# Fitting a nanobody to a rhodanese-like domain

A protein surface made of loops and helices, with oily side chains lying among charged ones, poses an awkward chemical problem. A binder has to cover the nonpolar parts without stranding a charge or a backbone group that water would otherwise satisfy. Here the target is a rhodanese-like domain-containing protein from Gammaproteobacteria, and the binder is a 116-residue nanobody.

Target sequence: MLKSVSDLVAEARAHLRCVDAATALAEIKDNGGTIIDVRELVEVHNLAAPRSLHIPRGILEMKLPEVVSDADHPLYVHCATGGRATLAAQQLQKLGYTQVAVVTCPVARVKEEQELFGD

Starting nanobody: EVQLVESGGGLVQAGGSLRLFCAASGFTISNDQMAWLRQAPGKRREWVALINPLGYPLYADSVKDRFTISRDNAKNTVSLQMNSLKPEDTAIYFCARFGPETEVLWGQGTQVTVSS

The predicted pose of the binder on its target:
């Protein structure tokens, strides 16, 4: 019997820090971290998260080290609703990043907070 | 051949401005996220600015409100306007193609030196 996706995500989150978008942005202002959108390109074209670095989940582990080589650099990962971001964050921890958080808000909320946080 | 070529670097006094250019050849940048990174002597390469295919920019906190990234898909170029320059901005600046494929394409870099 296949495990449910919600159970898989819940298991991953037990070992991950989860924050809302407002908290993530406030922390980034202080620590200089990077917020990452792991959605597919067509989703980003339909609703952009304007202050997020876009790396589709399927290539995240190959691309991110080219841009963020410091293992201690704070990372905040979001997707549309948090599920893909949770699984992505789990893989980033395995890759060696020491400060990875999941942004669990829907992407529309992330966009709203990014626009409000603008300065 | 597929390449990125940076230009516009040089020596400038603190408080001054420079505009960097990145010309892409062998491919079109229309669907790619493009970026500027920099590396100061003895330091790790750090991200400076990115711009997605829709034109939305993202900046590192250290350069926010001073630097502006822009793209011109018709001319196949990316630029970085750098204002209010500080000695800490001294670095080699690299243009990068940050597309949906596996490898990041890098330019050769252009030196920016900011004197106090």
């Amino acid at each position: 019997m296949l495990k449910s996706v919600s159970d898989l995500v819940a298991e991953a989150r037990a070992h991950l820090r989860c924050v809302d978008a407002a908290t993530a942005l406030a922390e980034i202002k202080d620590n200089g971290g990077t917020i990452i959108d792991v959605r597919e390109l067509v989703e980003v074209h339909n609703l952009a998260a304007p202050r997020s670095l876009h790396i589709p989940r399927g290539i995240l582990e190959m691309k991110l080290p080219e841009v963020v080589s410091d293992a201690d650099h704070p990372l905040y990962v979001h997707c549309a609703t948090g599920g893909r971001a949770t699984l992505a964050a789990q893989q980033l921890q395995k890759l060696g990043y020491t400060q990875v958080a999941v942004v669990t808000c829907p992407v529309a909320r992330v966009k709203e907070e990014q626009e409000l946080f603008g300065d | 051949e597929v390449q990125l070529v940076e230009s516009g670097g040089g020596l400038v006094q603190a408080g001054g401005s420079l505009r960097l250019f990145c010309a892409a050849s062998g491919f079109t940048i229309s669907n790619d996220q493009m970026a500027w990174l920099r590396q100061a002597p003895g330091k790790r390469r750090e991200w400076v600015a990115l711009i997605n295919p829709l034109g939305y920019p993202l900046y590192a906190d250290s350069v926010k409100d001073r630097f502006t990234i822009s793209r011109d898909n018709a001319k196949n170029t990316v630029s970085l306007q750098m204002n209010s320059l500080k000695p800490e901005d001294t670095a080699i600046y690299f243009c990068a193609r940050f597309g949906p494929e596996t490898e990041v394409l890098w330019g050769q870099g252009t030196q920016v030196t900011v004197s106090s």

Residues are numbered sequentially along each chain, not by an antibody scheme. Every structure and outcome here comes from computation, with no assay behind it. Each trial mutates the best design so far and is compared with it. The starting nanobody has no reliably predicted position on the target.

## 1. Q33H + F98Y

The binder's Q33 in CDR1 becomes histidine, and F98 in CDR3 gains a hydroxyl group. Neither original residue can be assigned a target partner. The pair is disfavored by the calculation. The variant's placement is also uncertain, so contacts offer no explanation, and the starting design stays.

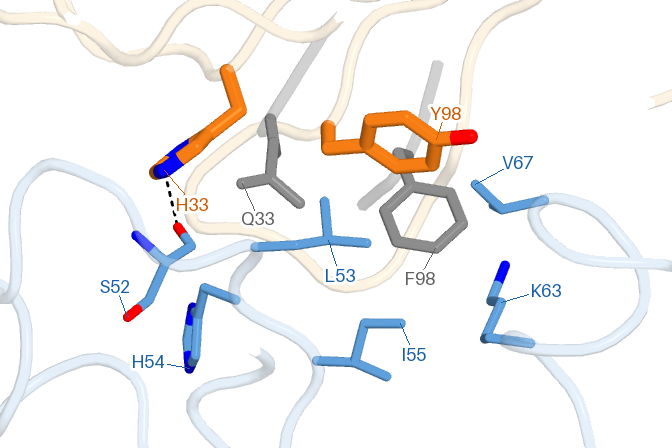
Q33H + F98Y near target S52 to I55, K63 and V67, with old side chains in gray, new ones in orange and target residues in blue. Only one of the repeated predictions is pictured each time, with dashes for its possible hydrogen bonds; the text follows the consensus of the predictions, so the two can differ.

## 2. L58Y + F98Y

Tyrosines replace the binder's L58 in CDR2 and F98 in CDR3, neither of which has known contacts. This combination is expected to reduce affinity, and no dependable pose emerges. F98Y is common to both trials so far, but it has a companion each time and cannot be blamed alone.

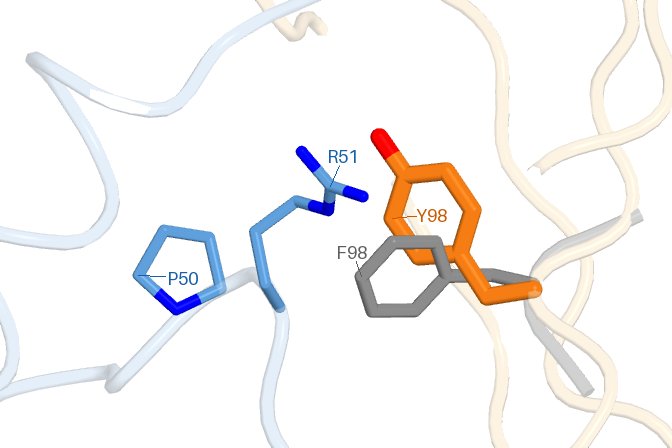
F98Y with target P50 and R51, the old binder laid onto the new pose.

## 3. P100V

Valine replaces the binder's P100 in CDR3, whose partners are still undefined. The calculation disfavors the change. Removing a proline frees the backbone and may make the loop costlier to order, but without a trustworthy complex that remains a guess.

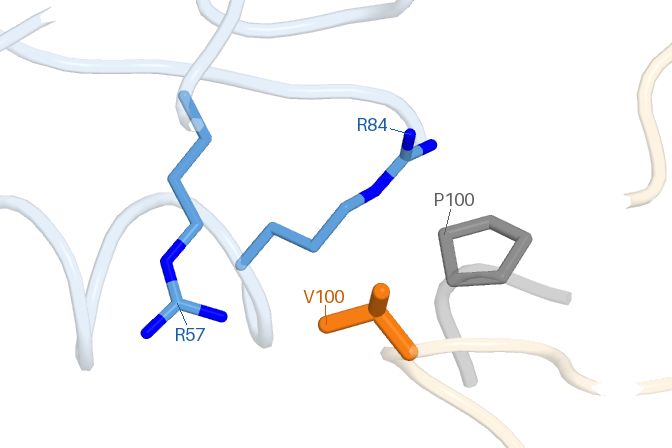
P100V with target R57 and R84, the old binder laid onto the new pose.

## 4. P100S + T102W

In the binder's CDR3, P100 becomes a small, polar serine and T102 a bulky tryptophan. Neither has an established contact beforehand. Affinity is expected to fall. The added aromatic surface does not settle the nanobody on the target, and the two effects cannot be separated.

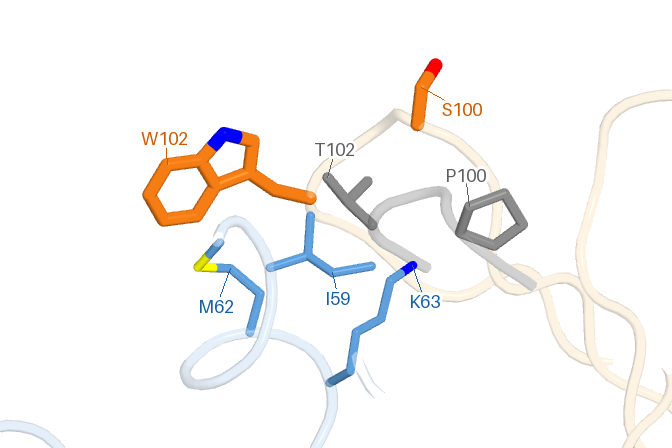
P100S + T102W near target I59, M62 and K63.

## 5. Q33F + P100Q

The binder trades its CDR1 glutamine for phenylalanine and its CDR3 proline for glutamine, again with no defined contacts to lose. The result is disfavored by the calculation. Its pose is too uncertain to say why, and the starting sequence remains the best design so far.

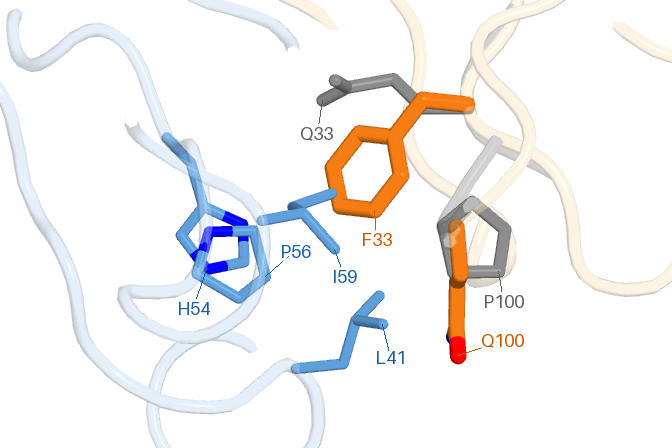
Q33F + P100Q with target L41, H54, P56 and I59, the old binder laid onto the new pose.

## 6. N52T

The binder's N52 in CDR2, as yet without an identifiable partner, becomes threonine. This single mutation is expected to enhance affinity and is carried forward.

The model now places the nanobody with confidence, and T52 hydrogen bonds to the backbone of target P50. Threonine holds its hydroxyl on a short, branched side chain with few conformations, which plausibly suits a fixed backbone partner better than asparagine does.

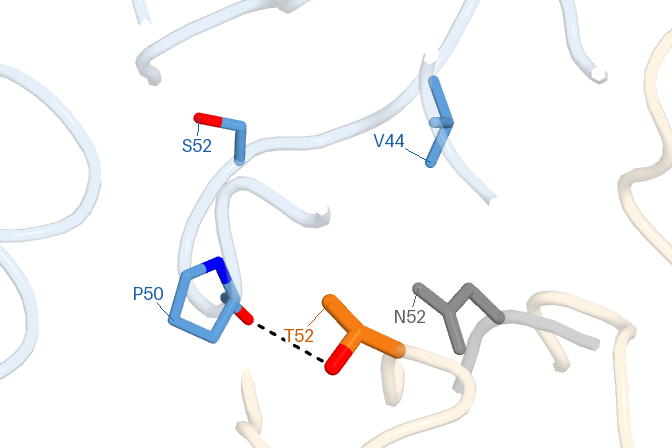
N52T near target V44, P50 and S52.

## 7. F98Q + G99W

Both mutations fall in CDR3. The binder's F98 lies against target K63 and V67, while G99 makes a backbone hydrogen bond to K63. The calculation strongly disfavors the pair, and the defined pose is lost.

Glutamine probably cannot replace the ring's nonpolar contact with valine and the hydrocarbon stem of lysine. Tryptophan may also crowd the loop where glycine took up almost no room. Either could be responsible.

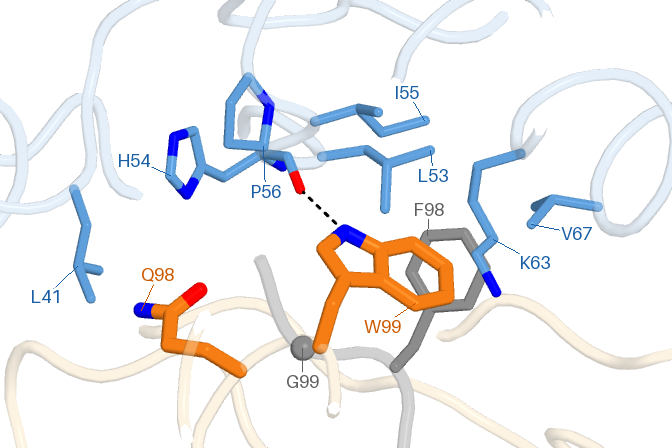
F98Q + G99W with target residues including L53, I55, K63 and V67.

## 8. L58Y + F98S

The binder's L58, which only grazes target R51 and L53, becomes tyrosine. F98, resting on target K63 and V67, shrinks to serine. A large drop in affinity is expected, and the nanobody can no longer be placed reliably.

Losing the phenyl ring is the likelier cause, since L58 has little contact to give up. A clash from the new tyrosine cannot be excluded.

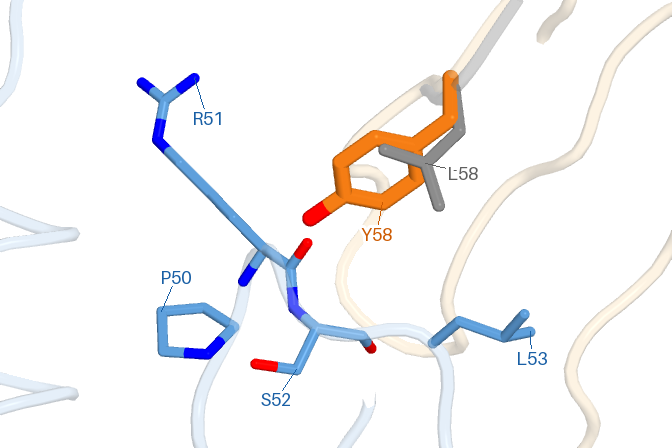
L58Y near target P50, R51, S52 and L53, the variant laid onto the earlier design's pose.

## 9. L54V + V104D

In CDR2, the binder's L54 sits on target P50 and is shortened to valine. In CDR3, V104 makes only glancing contact with target K63 and becomes aspartate. The calculation favors this variant, and both mutations are kept.

V54 preserves the contact with P50. D104 forms a salt bridge with K63, though it also lies near the like charge of target E66. The salt bridge may outweigh that repulsion, but the valine could share the credit.

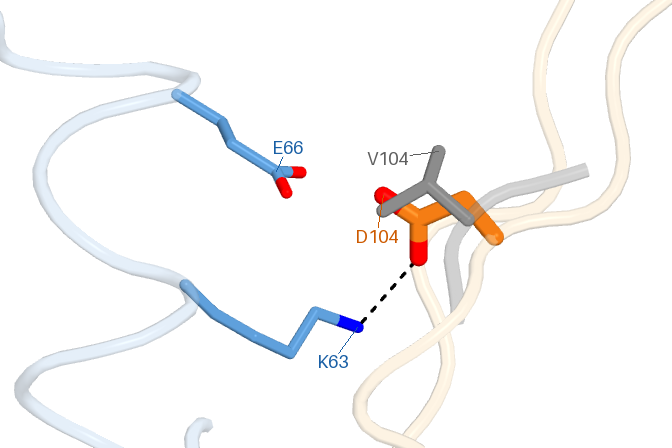
V104D beside target K63 and E66.

## 10. Y56N

The binder's Y56 in CDR2 leans against target R51 and is replaced by asparagine. The mutation is expected to reduce affinity sharply, and the pose becomes uncertain.

With only one change, the loss belongs to this position. An aromatic ring offers a broad face to arginine's long side chain and flat charged group, and a short amide probably cannot provide the same support.

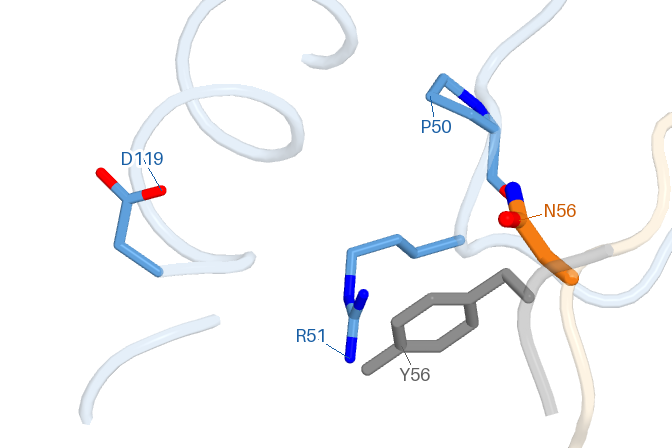
Y56N near target P50, R51 and D119.

## 11. F98I + D104E

The binder's F98, now nestled among target L53, I55, K63 and V67, becomes isoleucine. D104, paired with target K63 and close to E66, lengthens to glutamate. Together they are heavily disfavored by the calculation, and no convincing pose remains.

Each mutation keeps its chemical class, which suggests that shape matters. Isoleucine may fail to span the patch covered by the flat ring, or glutamate may push its charge too near E66.

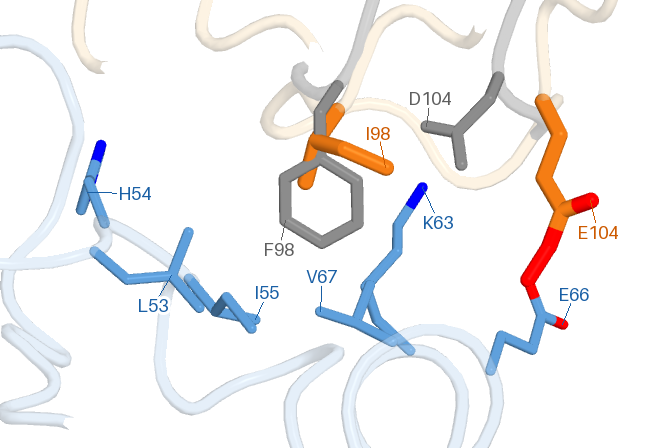
F98I + D104E with target residues including L53, I55, K63, E66 and V67.

## 12. Q33Y + G99Q

The binder's Q33 touches target H54 and hydrogen bonds to its backbone, while G99 bonds through its own backbone to target K63. They become tyrosine and glutamine. Affinity is expected to decline, so neither is retained.

Y33 bonds to the backbone of target S52 and H54 and contacts L53 and H54, and Q99 keeps the K63 bond. Binder W47 also reaches target V68, and binder D61 bonds to target H73. However, binder E101 loses its backbone bond to K63 and approaches the negative charge of target E40. That disturbance in CDR3 may cost more than the added contacts return.

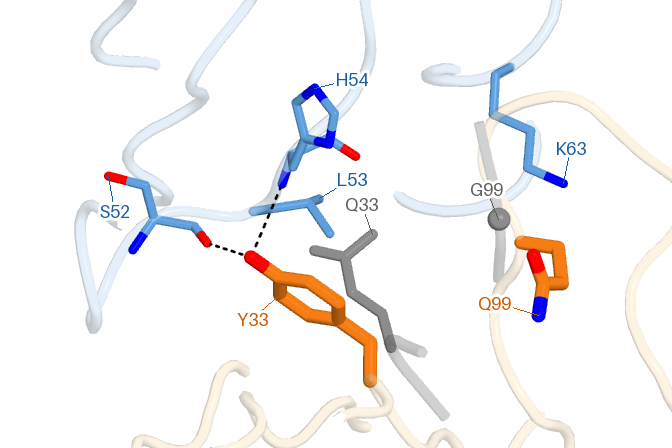
Q33Y + G99Q near target S52, L53, H54 and K63.

## 13. P53L + D104L

Leucines replace the binder's P53 in CDR2, which has no consistent target contact, and D104, which bridges to target K63 beside E66. The pair is expected to enhance affinity greatly and becomes the best design so far.

Binder L53 settles on target V44 and H54. L104 lies against target K63 and E66 and makes a backbone hydrogen bond to E66. Framework residues R44 and R45 now engage target S69, and binder Y56 reaches target P50. Binder F98 and P100 lose contact with target I55 and P56, respectively.

Leucine at 104 probably covers the stems of both charged residues while avoiding aspartate's repulsion. Neither leucine is tested alone, so the gain belongs to the pair.

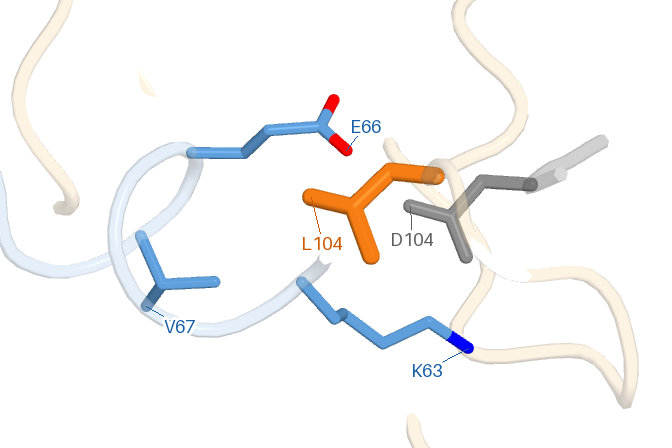
D104L with target K63, E66 and V67.

## 14. E101W + L104K

The binder's E101, whose backbone bonds to target K63, becomes tryptophan. L104, which covers K63 and E66 and bonds to the latter, becomes lysine. The calculation disfavors this by a wide margin and no longer yields a secure pose.

Lysine might pair with E66, but it also brings a positive charge next to K63. That conflict, or distortion of CDR3 by the tryptophan, could explain the loss.

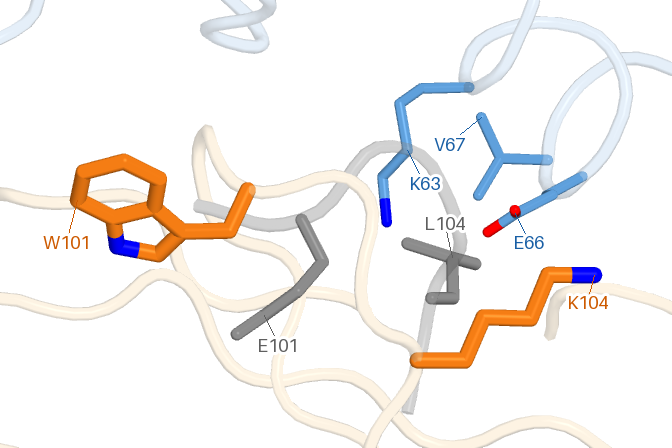
E101W + L104K near target K63, E66 and V67.

## 15. L50Y + P100I

In CDR2, the binder's L50 rests on target L53 and becomes tyrosine. P100, which just brushes target I59, becomes isoleucine. These mutations are expected to reduce affinity and are dropped.

Y50 keeps the L53 contact, and I100 finds target L41. Meanwhile binder Y56 leaves target P50, F98 leaves target K63, and L104 loses its backbone bond to target E66. The larger side chains seem to shift the binder away from its established contacts.

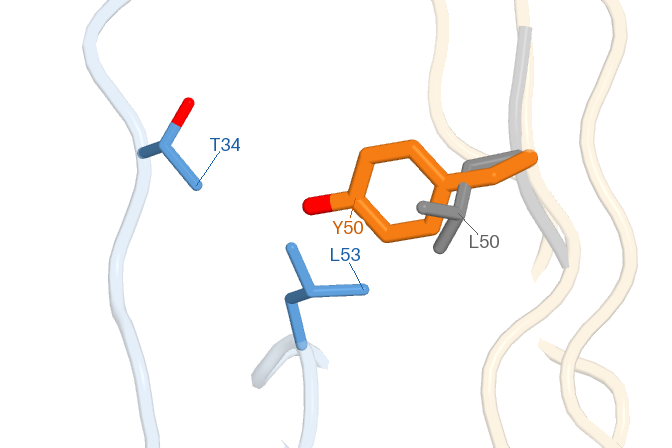
L50Y near target T34 and L53.

## 16. L58I + T102K

The binder's L58, in faint contact with target R51, becomes isoleucine. T102, lying on target I59 and M62, becomes lysine. The variant is disfavored by the calculation and is not kept.

I58 only skims target R51 and L53, K102 retains both neighbors, and binder F98 regains target I55. However, binder L104 comes off target K63, and both L104 and W106 lose their hydrogen bonds to target E66. A loosened hold on this helix probably explains the result, perhaps because the new lysine sits poorly near K63.

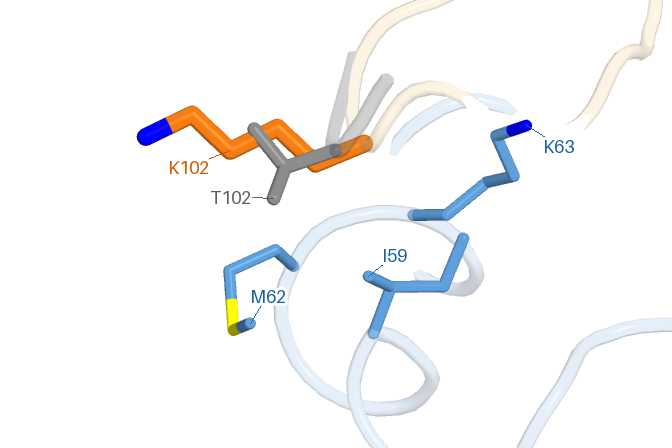
T102K near target I59, M62 and K63.

## What the target asks of a binder

The best design overall comes from trial 13 and differs from the start by N52T + P53L + L54V + V104L. It has a confidently modelled interface and is expected to bind far more strongly than the starting nanobody.

Final nanobody: EVQLVESGGGLVQAGGSLRLFCAASGFTISNDQMAWLRQAPGKRREWVALITLVGYPLYADSVKDRFTISRDNAKNTVSLQMNSLKPEDTAIYFCARFGPETELLWGQGTQVTVSS

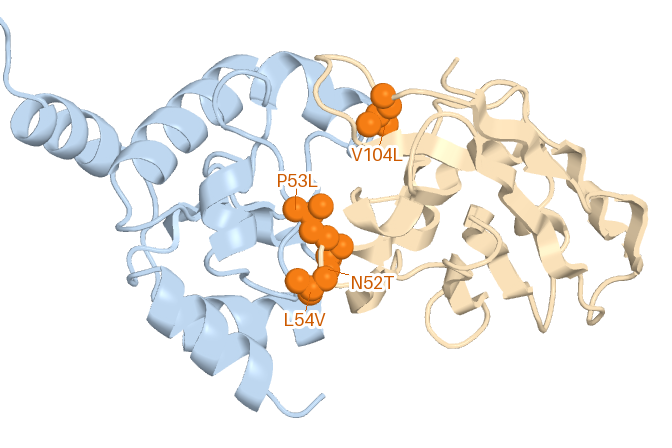
The final complex, with the target in pale blue, the binder in pale orange and side chains that differ from the start as orange spheres.

Along the target loop from P50 to H54, the predictions favor backbone hydrogen bonds surrounded by nonpolar contact. The binder's T52 and Q33 supply the bonds, aliphatic L50, L53 and V54 supply the packing, and aromatic Y56 both covers and hydrogen bonds to target R51. Threonine at 52 and tyrosine at 56 have the clearest support, since each is tested by a single mutation.

Around target K63, E66 and V67, the predictions favor hydrophobic side chains despite the charges. The binder's F98 spans target L53, K63 and V67, and L104 lies across K63 and E66. Backbone bonds from G99, E101 and L104 secure CDR3, while T102 covers target I59 and M62. Framework W47, W106, R44 and R45 extend the interface over target V67, E66 and S69.

The calculations argue against shrinking binder Y56 or replacing P100. They also disfavor every variant that replaces F98, enlarges G99 or puts lysine at 102 or 104, although those changes always come with a second mutation. Above all, they discourage gaining a new contact at the expense of the hydrogen bonds to target K63 and E66.